# Reading a nanobody's interface with a ParA family protein

The target is a ParA family protein from Actinomycetes, and the binder is a nanobody.

Target sequence: MTHYIGILNSKGGVGKTTTAIHLAQALVPQHSVELWDADPQGSATDWAYTTEEHGQPLPFPVASVNHREISRKTTEADFVLIDTPPGNSQVLDAAADRSTILIIPTKPASLDMTRVWATLDSIPATLPAIVLLTHANPRTISYQQAIEALDQAQIAVFDTPIKNLETIKNNANTYPKDLAGYEQVAAELLNLIGDES

Starting nanobody: QVQLQESGGGLVQAGGSLRLSCAASERFRYIYMMGWFRQAPGREREFLAQISLTGGRTYYAESVKDRTTISRDNAKNTVYLEMNNLNADDTGIYFCAARLLGMRRPGDQPHYWGQGTQVTVSS

The two are predicted to dock like this:
Amino acid sequence: MTHYIGILNSKGGVGKTTTAIHLAQALVPQHSVELWDADPQGSATDWAYTTEEHGQPLPFPVASVNHREISRKTTEADFVLIDTPPGNSQVLDAAADRSTILIIPTKPASLDMTRVWATLDSIPATLPAIVLLTHANPRTISYQQAIEALDQAQIAVFDTPIKNLETIKNNANTYPKDLAGYEQVAAELLNLIGDES
Amino acid sequence: QVQLQESGGGLVQAGGSLRLSCAASERFRYIYMMGWFRQAPGREREFLAQISLTGGRTYYAESVKDRTTISRDNAKNTVYLEMNNLNADDTGIYFCAARLLGMRRPGDQPHYWGQGTQVTVSS
Repeated sequence: MTHYIGILNSKGGVGKTTTAIHLAQALVPQHSVELWDADPQGSATDWAYTTEEHGQPLPFPVASVNHREISRKTTEADFVLIDTPPGNSQVLDAAADRSTILIIPTKPASLDMTRVWATLDSIPATLPAIVLLTHANPRTISYQQAIEALDQAQIAVFDTPIKNLETIKNNANTYPKDLAGYEQVAAELLNLIGDES
Repeated sequence: QVQLQESGGGLVQAGGSLRLSCAASERFRYIYMMGWFRQAPGREREFLAQISLTGGRTYYAESVKDRTTISRDNAKNTVYLEMNNLNADDTGIYFCAARLLGMRRPGDQPHYWGQGTQVTVSS
């Protein structure tokens, strides 16, 4: 059974495409993975193309998709990650309808609880959703405030934040060799999904 | 569906310790948090502790935090509660509980409850 994982863009610059690429790569050693790029800007598609041109293609296919393809495209992969654009309700609806779980990358410093609530209110109440804190420094007040706000609201968050911004920047448009903590995020995700084998 | 089984209850001397375990069935589906509650005779069920999936975040009720530890063994899908320096007010039924991923706003209840295990503190 294929698990569809929607990566929602809560606001620009929060690490949506970075999360899709790194998480897909973290899953590949043990699972088959496809990445569906639903963003018209095509950042994930461009990333895959650039790595192929440099002789080290990503270890999973990346396909450009529209909202109709999200609903209808079939696969034999264990996982599909769907990289969504901001502000496109047709794509977001299609991704939410197809997804078994949603991941919401969010910077602690730019956490907007109103936007998070609006996103959660726009999807089925039974659809699992979990925040991933990116660009995080656990020693900062903004991180502590973000955790407190999410806890107070009973909104799920990965235990593993993505902290190493320099590694993330250096990985952009490359074959990532240091996954910057996404291995632990993948392990948490697999535990949440349970044993489906 | 997930089934939760508590063990380790019984009679304990005042000043002693309790050690409870809660095993979740092998059928897991989006369990985000596991925790413990208790209900004293004639009182409402109260929160004691909860622990995140990886154990990276733990939460304790203020009234018990100084003498309580929650932990988990991921390989066994088991969560443990240890409480020291027991007194008569600790008598009650102790429940294991699980919250599913996709939790709504505050006030949502745990999705699964164990049957509970009786702890009685003699003085």

Both chains are numbered sequentially as shown, not by an antibody scheme. Nobody measured binding here: the structures and the effects of every mutation came from a structure prediction model.

## CDR1 beside L192

The first mutant changed I to P at position 31, in the nanobody's CDR1. The mutation was predicted to diminish binding severely, so the starting design remained the incumbent. I31 had made only slight contact with the target's L192, and with proline there the model no longer placed this residue against the target with confidence. Proline restricts the backbone, so the likelier problem was the shape of the loop rather than the loss of a small greasy contact.

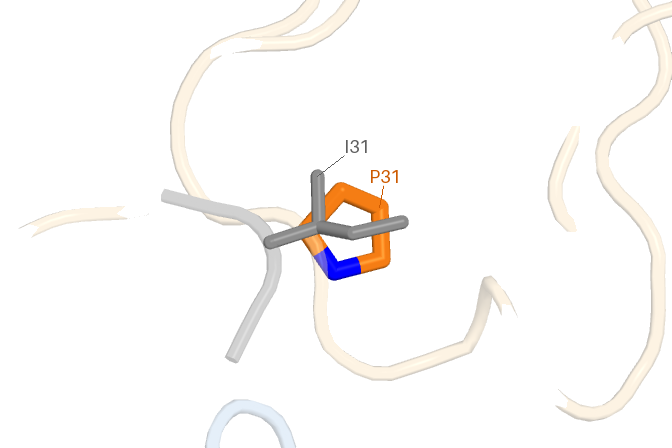
Close-up of I to P at position 31, laid onto the earlier design's pose, with the old side chain in gray and the new one in orange; no target residue (these are blue throughout) is close enough to be drawn. Throughout, dashed lines are the polar contacts of just the one model drawn; some don't hold up in repeat predictions, and the text doesn't count them.

## CDR2 in front of D159

Next came S to D at position 52, in CDR2. The modelled interaction became much weaker, and the incumbent stood. S52 had hydrogen-bonded to the target's D159. The aspartate had no confidently modelled position at the interface. Serine is neutral, whereas aspartate would bring a negative charge towards another one, so repulsion is a reasonable inference.

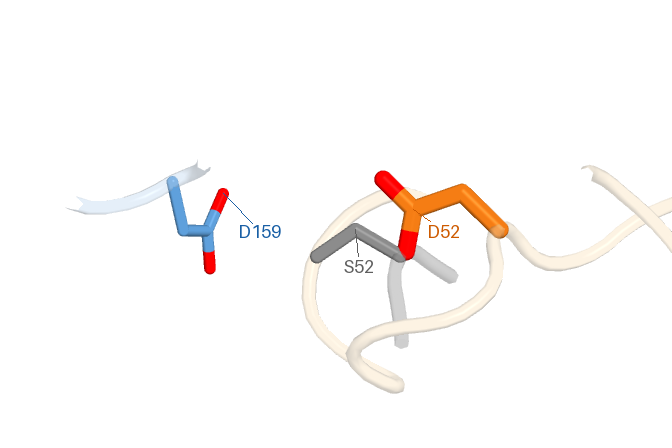
Close-up of S to D at position 52, with the target's D159.

Two residues along the same loop, the next mutant carried T to G at position 54. This one was predicted to boost binding, and it became the new incumbent. T54 had hydrogen-bonded to D159 through both its backbone and its side chain, and had packed against D159 and E188 of the target. G54 kept only a backbone hydrogen bond, now to the target's N191, while the neighboring G55 gained a backbone hydrogen bond to D159. Other contacts disappeared, including L53's packing on N191 and L192 and R57's salt bridge with D151. The gain therefore did not come from a longer list of contacts; glycine's small size and flexibility may have let the loop settle better.

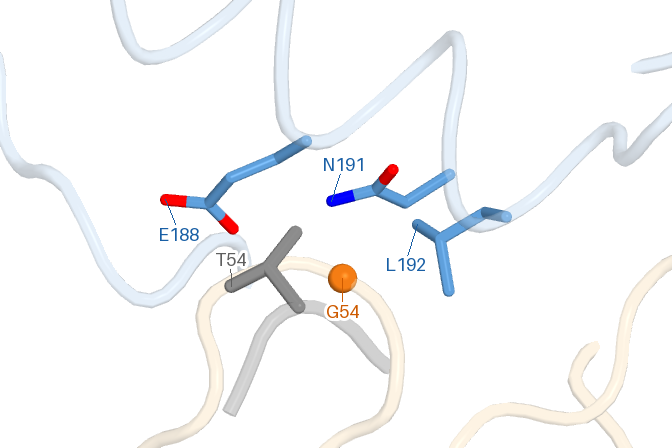
Close-up of T to G at position 54, the old binder laid onto the new pose, with the target's E188, N191 and L192.

## CDR1 and CDR2 along the N191 to E196 stretch

A double mutant then combined I to L at position 31 with G to S at position 54. Together they were expected to reduce affinity, and the incumbent was kept. L31 touched L192 as lightly as I31 had. S54 swapped the backbone hydrogen bond to N191 for a side-chain one to D159. Around them, L53 regained its packing on N191 and L192, and Y30 gained a hydrogen bond to the backbone of the target's T100, but G55 lost its bond to D159 and L101 its packing on I130. The pair cannot be separated here, and the mixed contacts do not settle which change mattered.

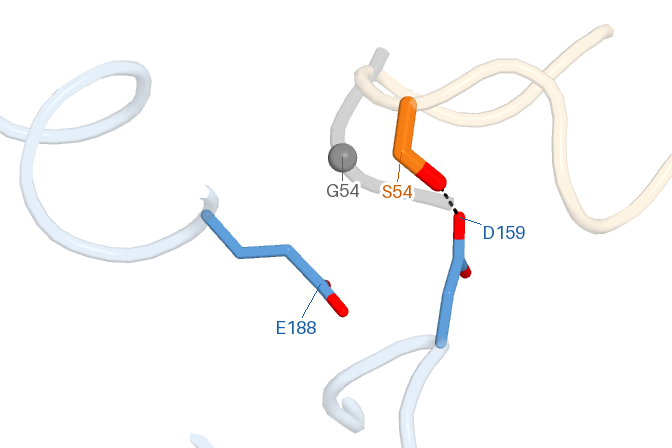
Close-up of G to S at position 54, the old binder laid onto the new pose, with the target's D159 and E188.

At position 29, at the start of CDR1, R was changed to S. Predicted binding was essentially unchanged, so the incumbent, with its arginine, carried on. R29 had packed against the target's E196 and formed a salt bridge with it; the short, uncharged serine made no lasting contact. The model seemed to gain little from that charge pair, even though opposite charges normally attract.

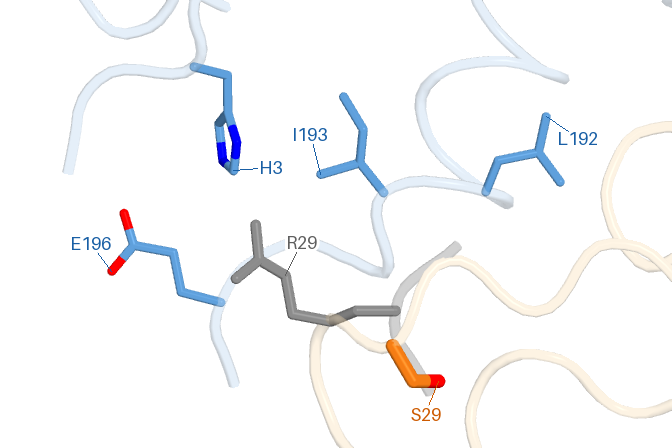
Close-up of R to S at position 29, with the target's H3, L192, I193 and E196.

The following mutant replaced L with W at position 53, in CDR2. The modelled interaction got stronger, and W53 joined G54 in the incumbent. Both side chains only grazed N191 and L192, and the one clear gain was elsewhere, where the binder's N74 now packed on N191. Tryptophan offers a larger aromatic surface than leucine, but the listed contacts do not really explain the improvement.

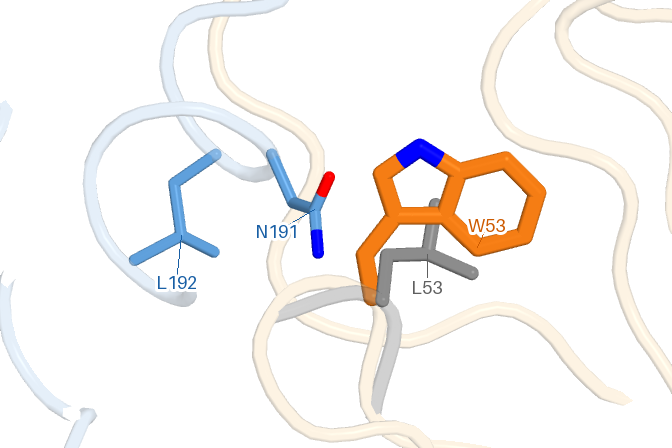
Close-up of L to W at position 53, with the target's N191 and L192.

## CDR1 and CDR3, from L192 to Q154

Two distant loops were changed together in the next mutant: Y to N at position 32 in CDR1, and L to F at position 101 in CDR3. Binding was predicted to fall sharply, and the incumbent was unchanged. Y32 had packed on the target's A156 and hydrogen-bonded to the backbone of V157, while L101 had packed on P128, I130 and L192. Neither replacement was placed with confidence. Asparagine is smaller and not aromatic, and phenylalanine is bulkier than leucine, so either could have been responsible.

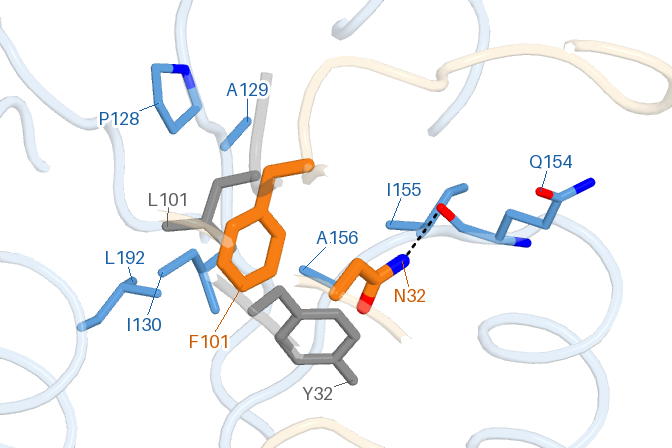
Close-up of Y to N at position 32 and L to F at position 101, with target residues including P128, I130, A156 and L192.

Further along CDR3, D became N at position 108. The mutation was expected to reduce affinity greatly, and it was not carried forward. Both residues only brushed the target's Q154. Nearby, R99 exchanged a hydrogen bond to the backbone of Q154 for one to its side chain, and R57 gained a salt bridge with D159. These contacts do not explain so large a loss. Since the two side chains are nearly the same size, the missing negative charge is the natural suspect.

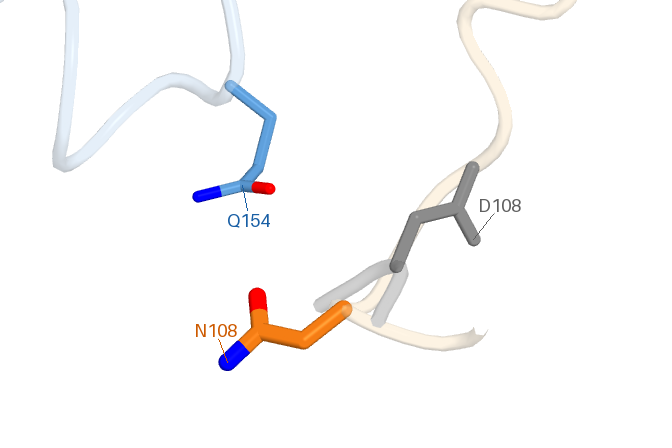
Close-up of D to N at position 108, with the target's Q154.

## CDR1 and its partners in CDR2 and CDR3

Another double mutant paired Y to G at position 30 with G to S at position 54. The modelled interaction weakened greatly, leaving the incumbent in place. Y30 had packed on the target's I101, P128 and I193; G30 kept only a backbone-to-backbone hydrogen bond with N191. S54 bonded to D159 through both backbone and side chain and packed on it, and W53 now packed on N191. Those gains did not rescue the design. Losing an aromatic side chain from a greasy surface is a plausible cause, though the serine's share was not isolated.

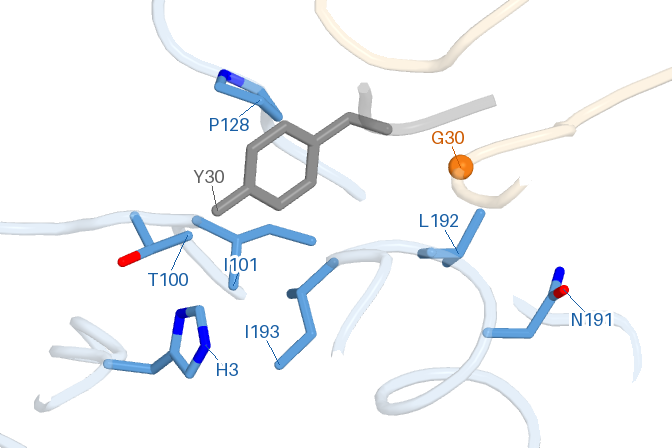
Close-up of Y to G at position 30, with target residues including I101, P128, N191 and I193.

Position 32 was changed again, Y to D, this time alongside D to L at position 108. Predicted binding dropped steeply, and the incumbent held. D32 still packed on A156 but lost the hydrogen bond to the backbone of V157, and L108 no longer had a steady contact with the target. R99's bond to the backbone of Q154 and G54's to N191 went too. Replacing D108 had already been costly in the model without any partner, so this result cannot be pinned on the tyrosine.

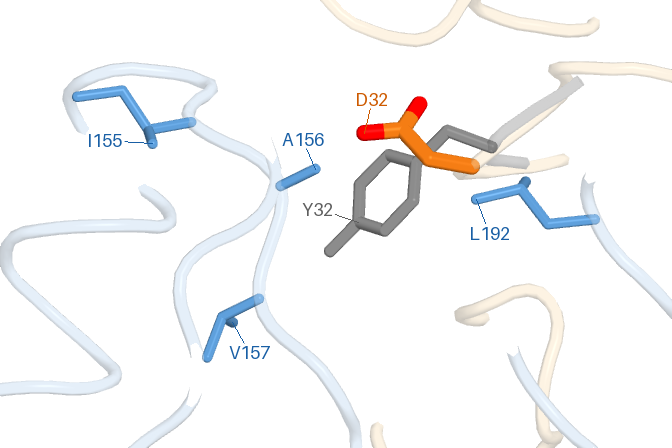
Close-up of Y to D at position 32, with the target's I155, A156, V157 and L192.

The next mutant joined I to T at position 31 with L to P at position 101. It was predicted to bind far less well, and the incumbent stayed. The model could not confidently place either new residue, so L101's packing on P128, I130 and L192 had no dependable replacement. Proline may have disturbed the CDR3 backbone, but threonine, more polar than isoleucine, was changed at the same time.

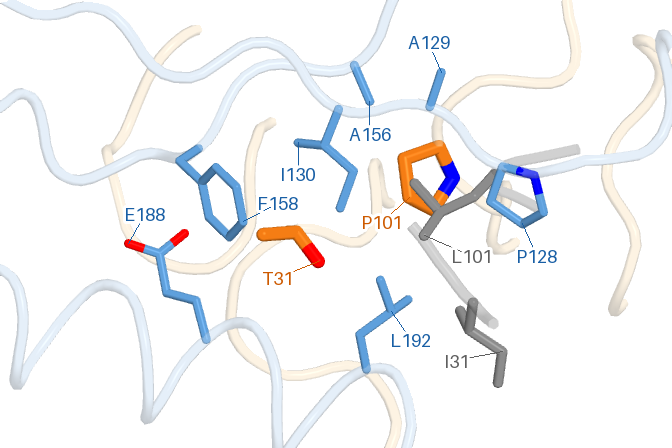
Close-up of I to T at position 31 and L to P at position 101, with target residues including P128, I130, A156 and L192.

## CDR2 and CDR3, from D159 to A125

In the mutant that followed, G became E at position 56 in CDR2, and G became L at position 107 in CDR3. The pair was expected to reduce affinity strongly, so neither was kept. E56 packed on D159 and hydrogen-bonded to it through its backbone, while L107 touched Q154 no more than G107 had. R57 gained a salt bridge with D159, yet G54 lost its bond to N191 and R99 its bond to the backbone of Q154. Glutamate beside D159 places like charges together, a possible cause that the leucine prevents us from isolating.

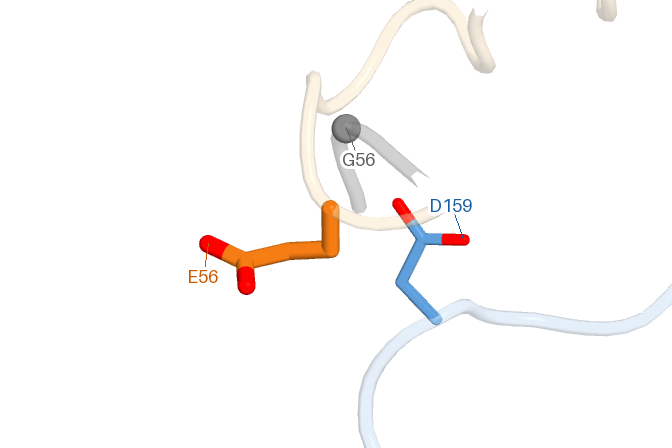
Close-up of G to E at position 56, the old binder laid onto the new pose, with the target's D159.

G to S at position 54 was then modelled by itself. It was predicted to diminish binding, clearly though not drastically, and G54 stayed in the incumbent. S54 kept the backbone hydrogen bond to N191 and added a side-chain bond to E188, with packing on E188 and L192. N74's packing on N191 was lost. More contacts came with a poorer prediction, so the contacts alone do not explain it; serine's reduced flexibility compared with glycine may.

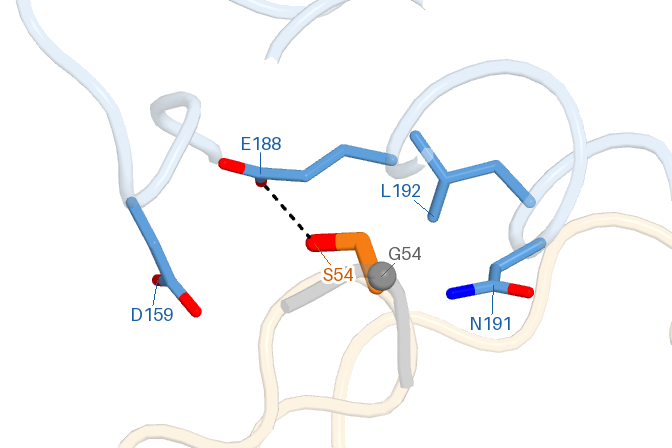
Close-up of G to S at position 54, with the target's D159, E188, N191 and L192.

In CDR3, R was changed to Y at position 104. The modelled interaction became far weaker, and the incumbent was retained. R104 had packed on the target's L120 and A125, whereas Y104 turned up against Q154. Y30 also lost its packing on I101, and G54 its bond to N191. Tyrosine lacks arginine's positive charge and long, flexible chain, and apparently could not stand in for it.

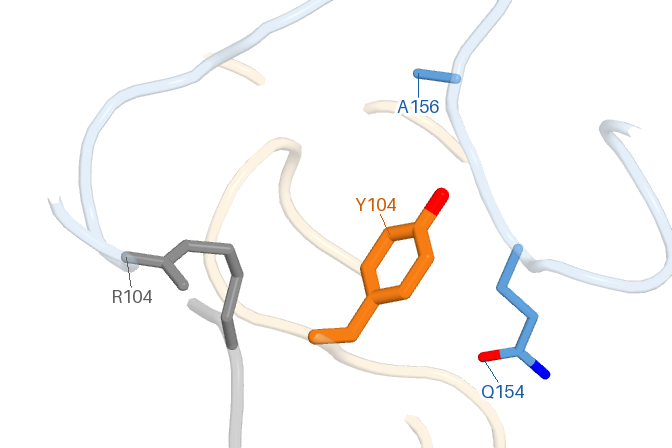
Close-up of R to Y at position 104, the old binder laid onto the new pose, with the target's Q154 and A156.

The last mutant combined S to Y at position 52 with G to D at position 107. It was predicted to boost binding and became the new incumbent. S52 had hydrogen-bonded to D159; Y52 packed on D159, E188 and L192 and hydrogen-bonded to E188. D107, like G107, merely brushed Q154. Y30 gained packing on T100, and R57 a salt bridge with D159. Tyrosine's broad ring and polar hydroxyl fit the new contacts well, but the aspartate may also have contributed.

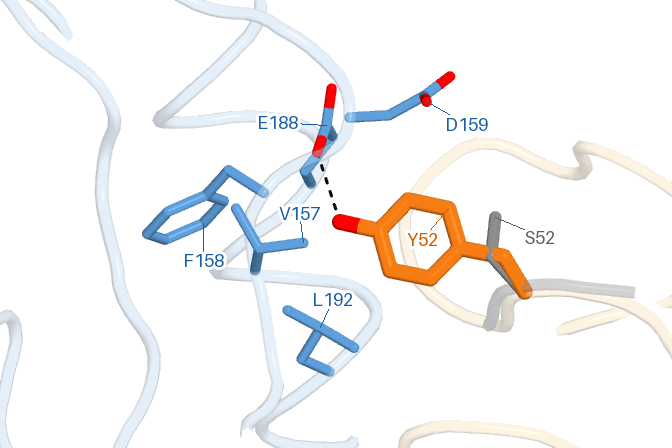
Close-up of S to Y at position 52, with the target's V157, F158, D159, E188 and L192.

## The complete interface

That last mutant was the best design overall, with Y52, W53, G54 and D107 replacing the original residues. Its predicted binding was far better than the starting nanobody's.

Final nanobody: QVQLQESGGGLVQAGGSLRLSCAASERFRYIYMMGWFRQAPGREREFLAQIYWGGGRTYYAESVKDRTTISRDNAKNTVYLEMNNLNADDTGIYFCAARLLGMRRPDDQPHYWGQGTQVTVSS

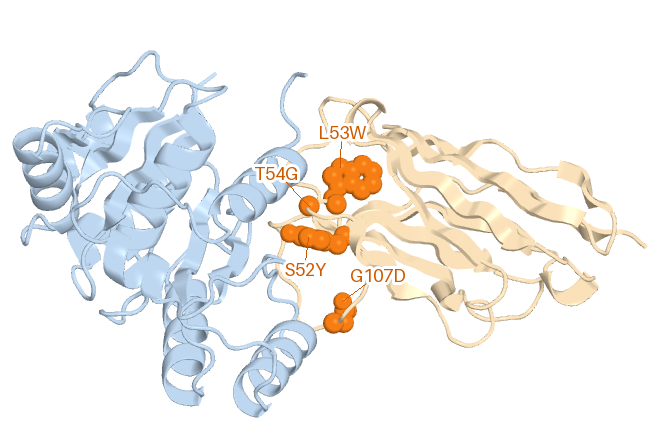
The whole final complex, with the target in pale blue, the binder in pale orange and the side chains that differ from the start as orange spheres.

## What this target wants from a binder

The predictions favor greasy and aromatic side chains against the target's hydrophobic patch around I101, P128, I130, L192 and I193. Y30 and L101 fill that role. Replacements at both did badly, but always alongside another mutation, so the case for keeping them is strong rather than proven. The same caution applies to Y32, which reaches A156 and V157. At position 31, proline is the clear thing to avoid; leucine and threonine were never modelled alone.

Near D159 and E188, the predictions favor neutral or positive partners. Aspartate at position 52 was harmful, while tyrosine looked promising in its pairing with D107. R57 can pair with D159, and glutamate at position 56 is a doubtful choice. Position 54 favors glycine over both threonine and serine, even though those two offered more side-chain contacts. Tryptophan is preferred to leucine at position 53, for reasons the contacts leave unclear.

In CDR3, R104 is worth keeping for its reach to L120, I123 and A125, and so is D108, despite its faint contact with the target. The effect of D107 remains unseparated from that of Y52. Position 29 appears more forgiving, since losing its charge cost almost nothing in the model. The broader lesson is that counting contacts is not enough: the loop's shape and the placement of charge seem to matter as well.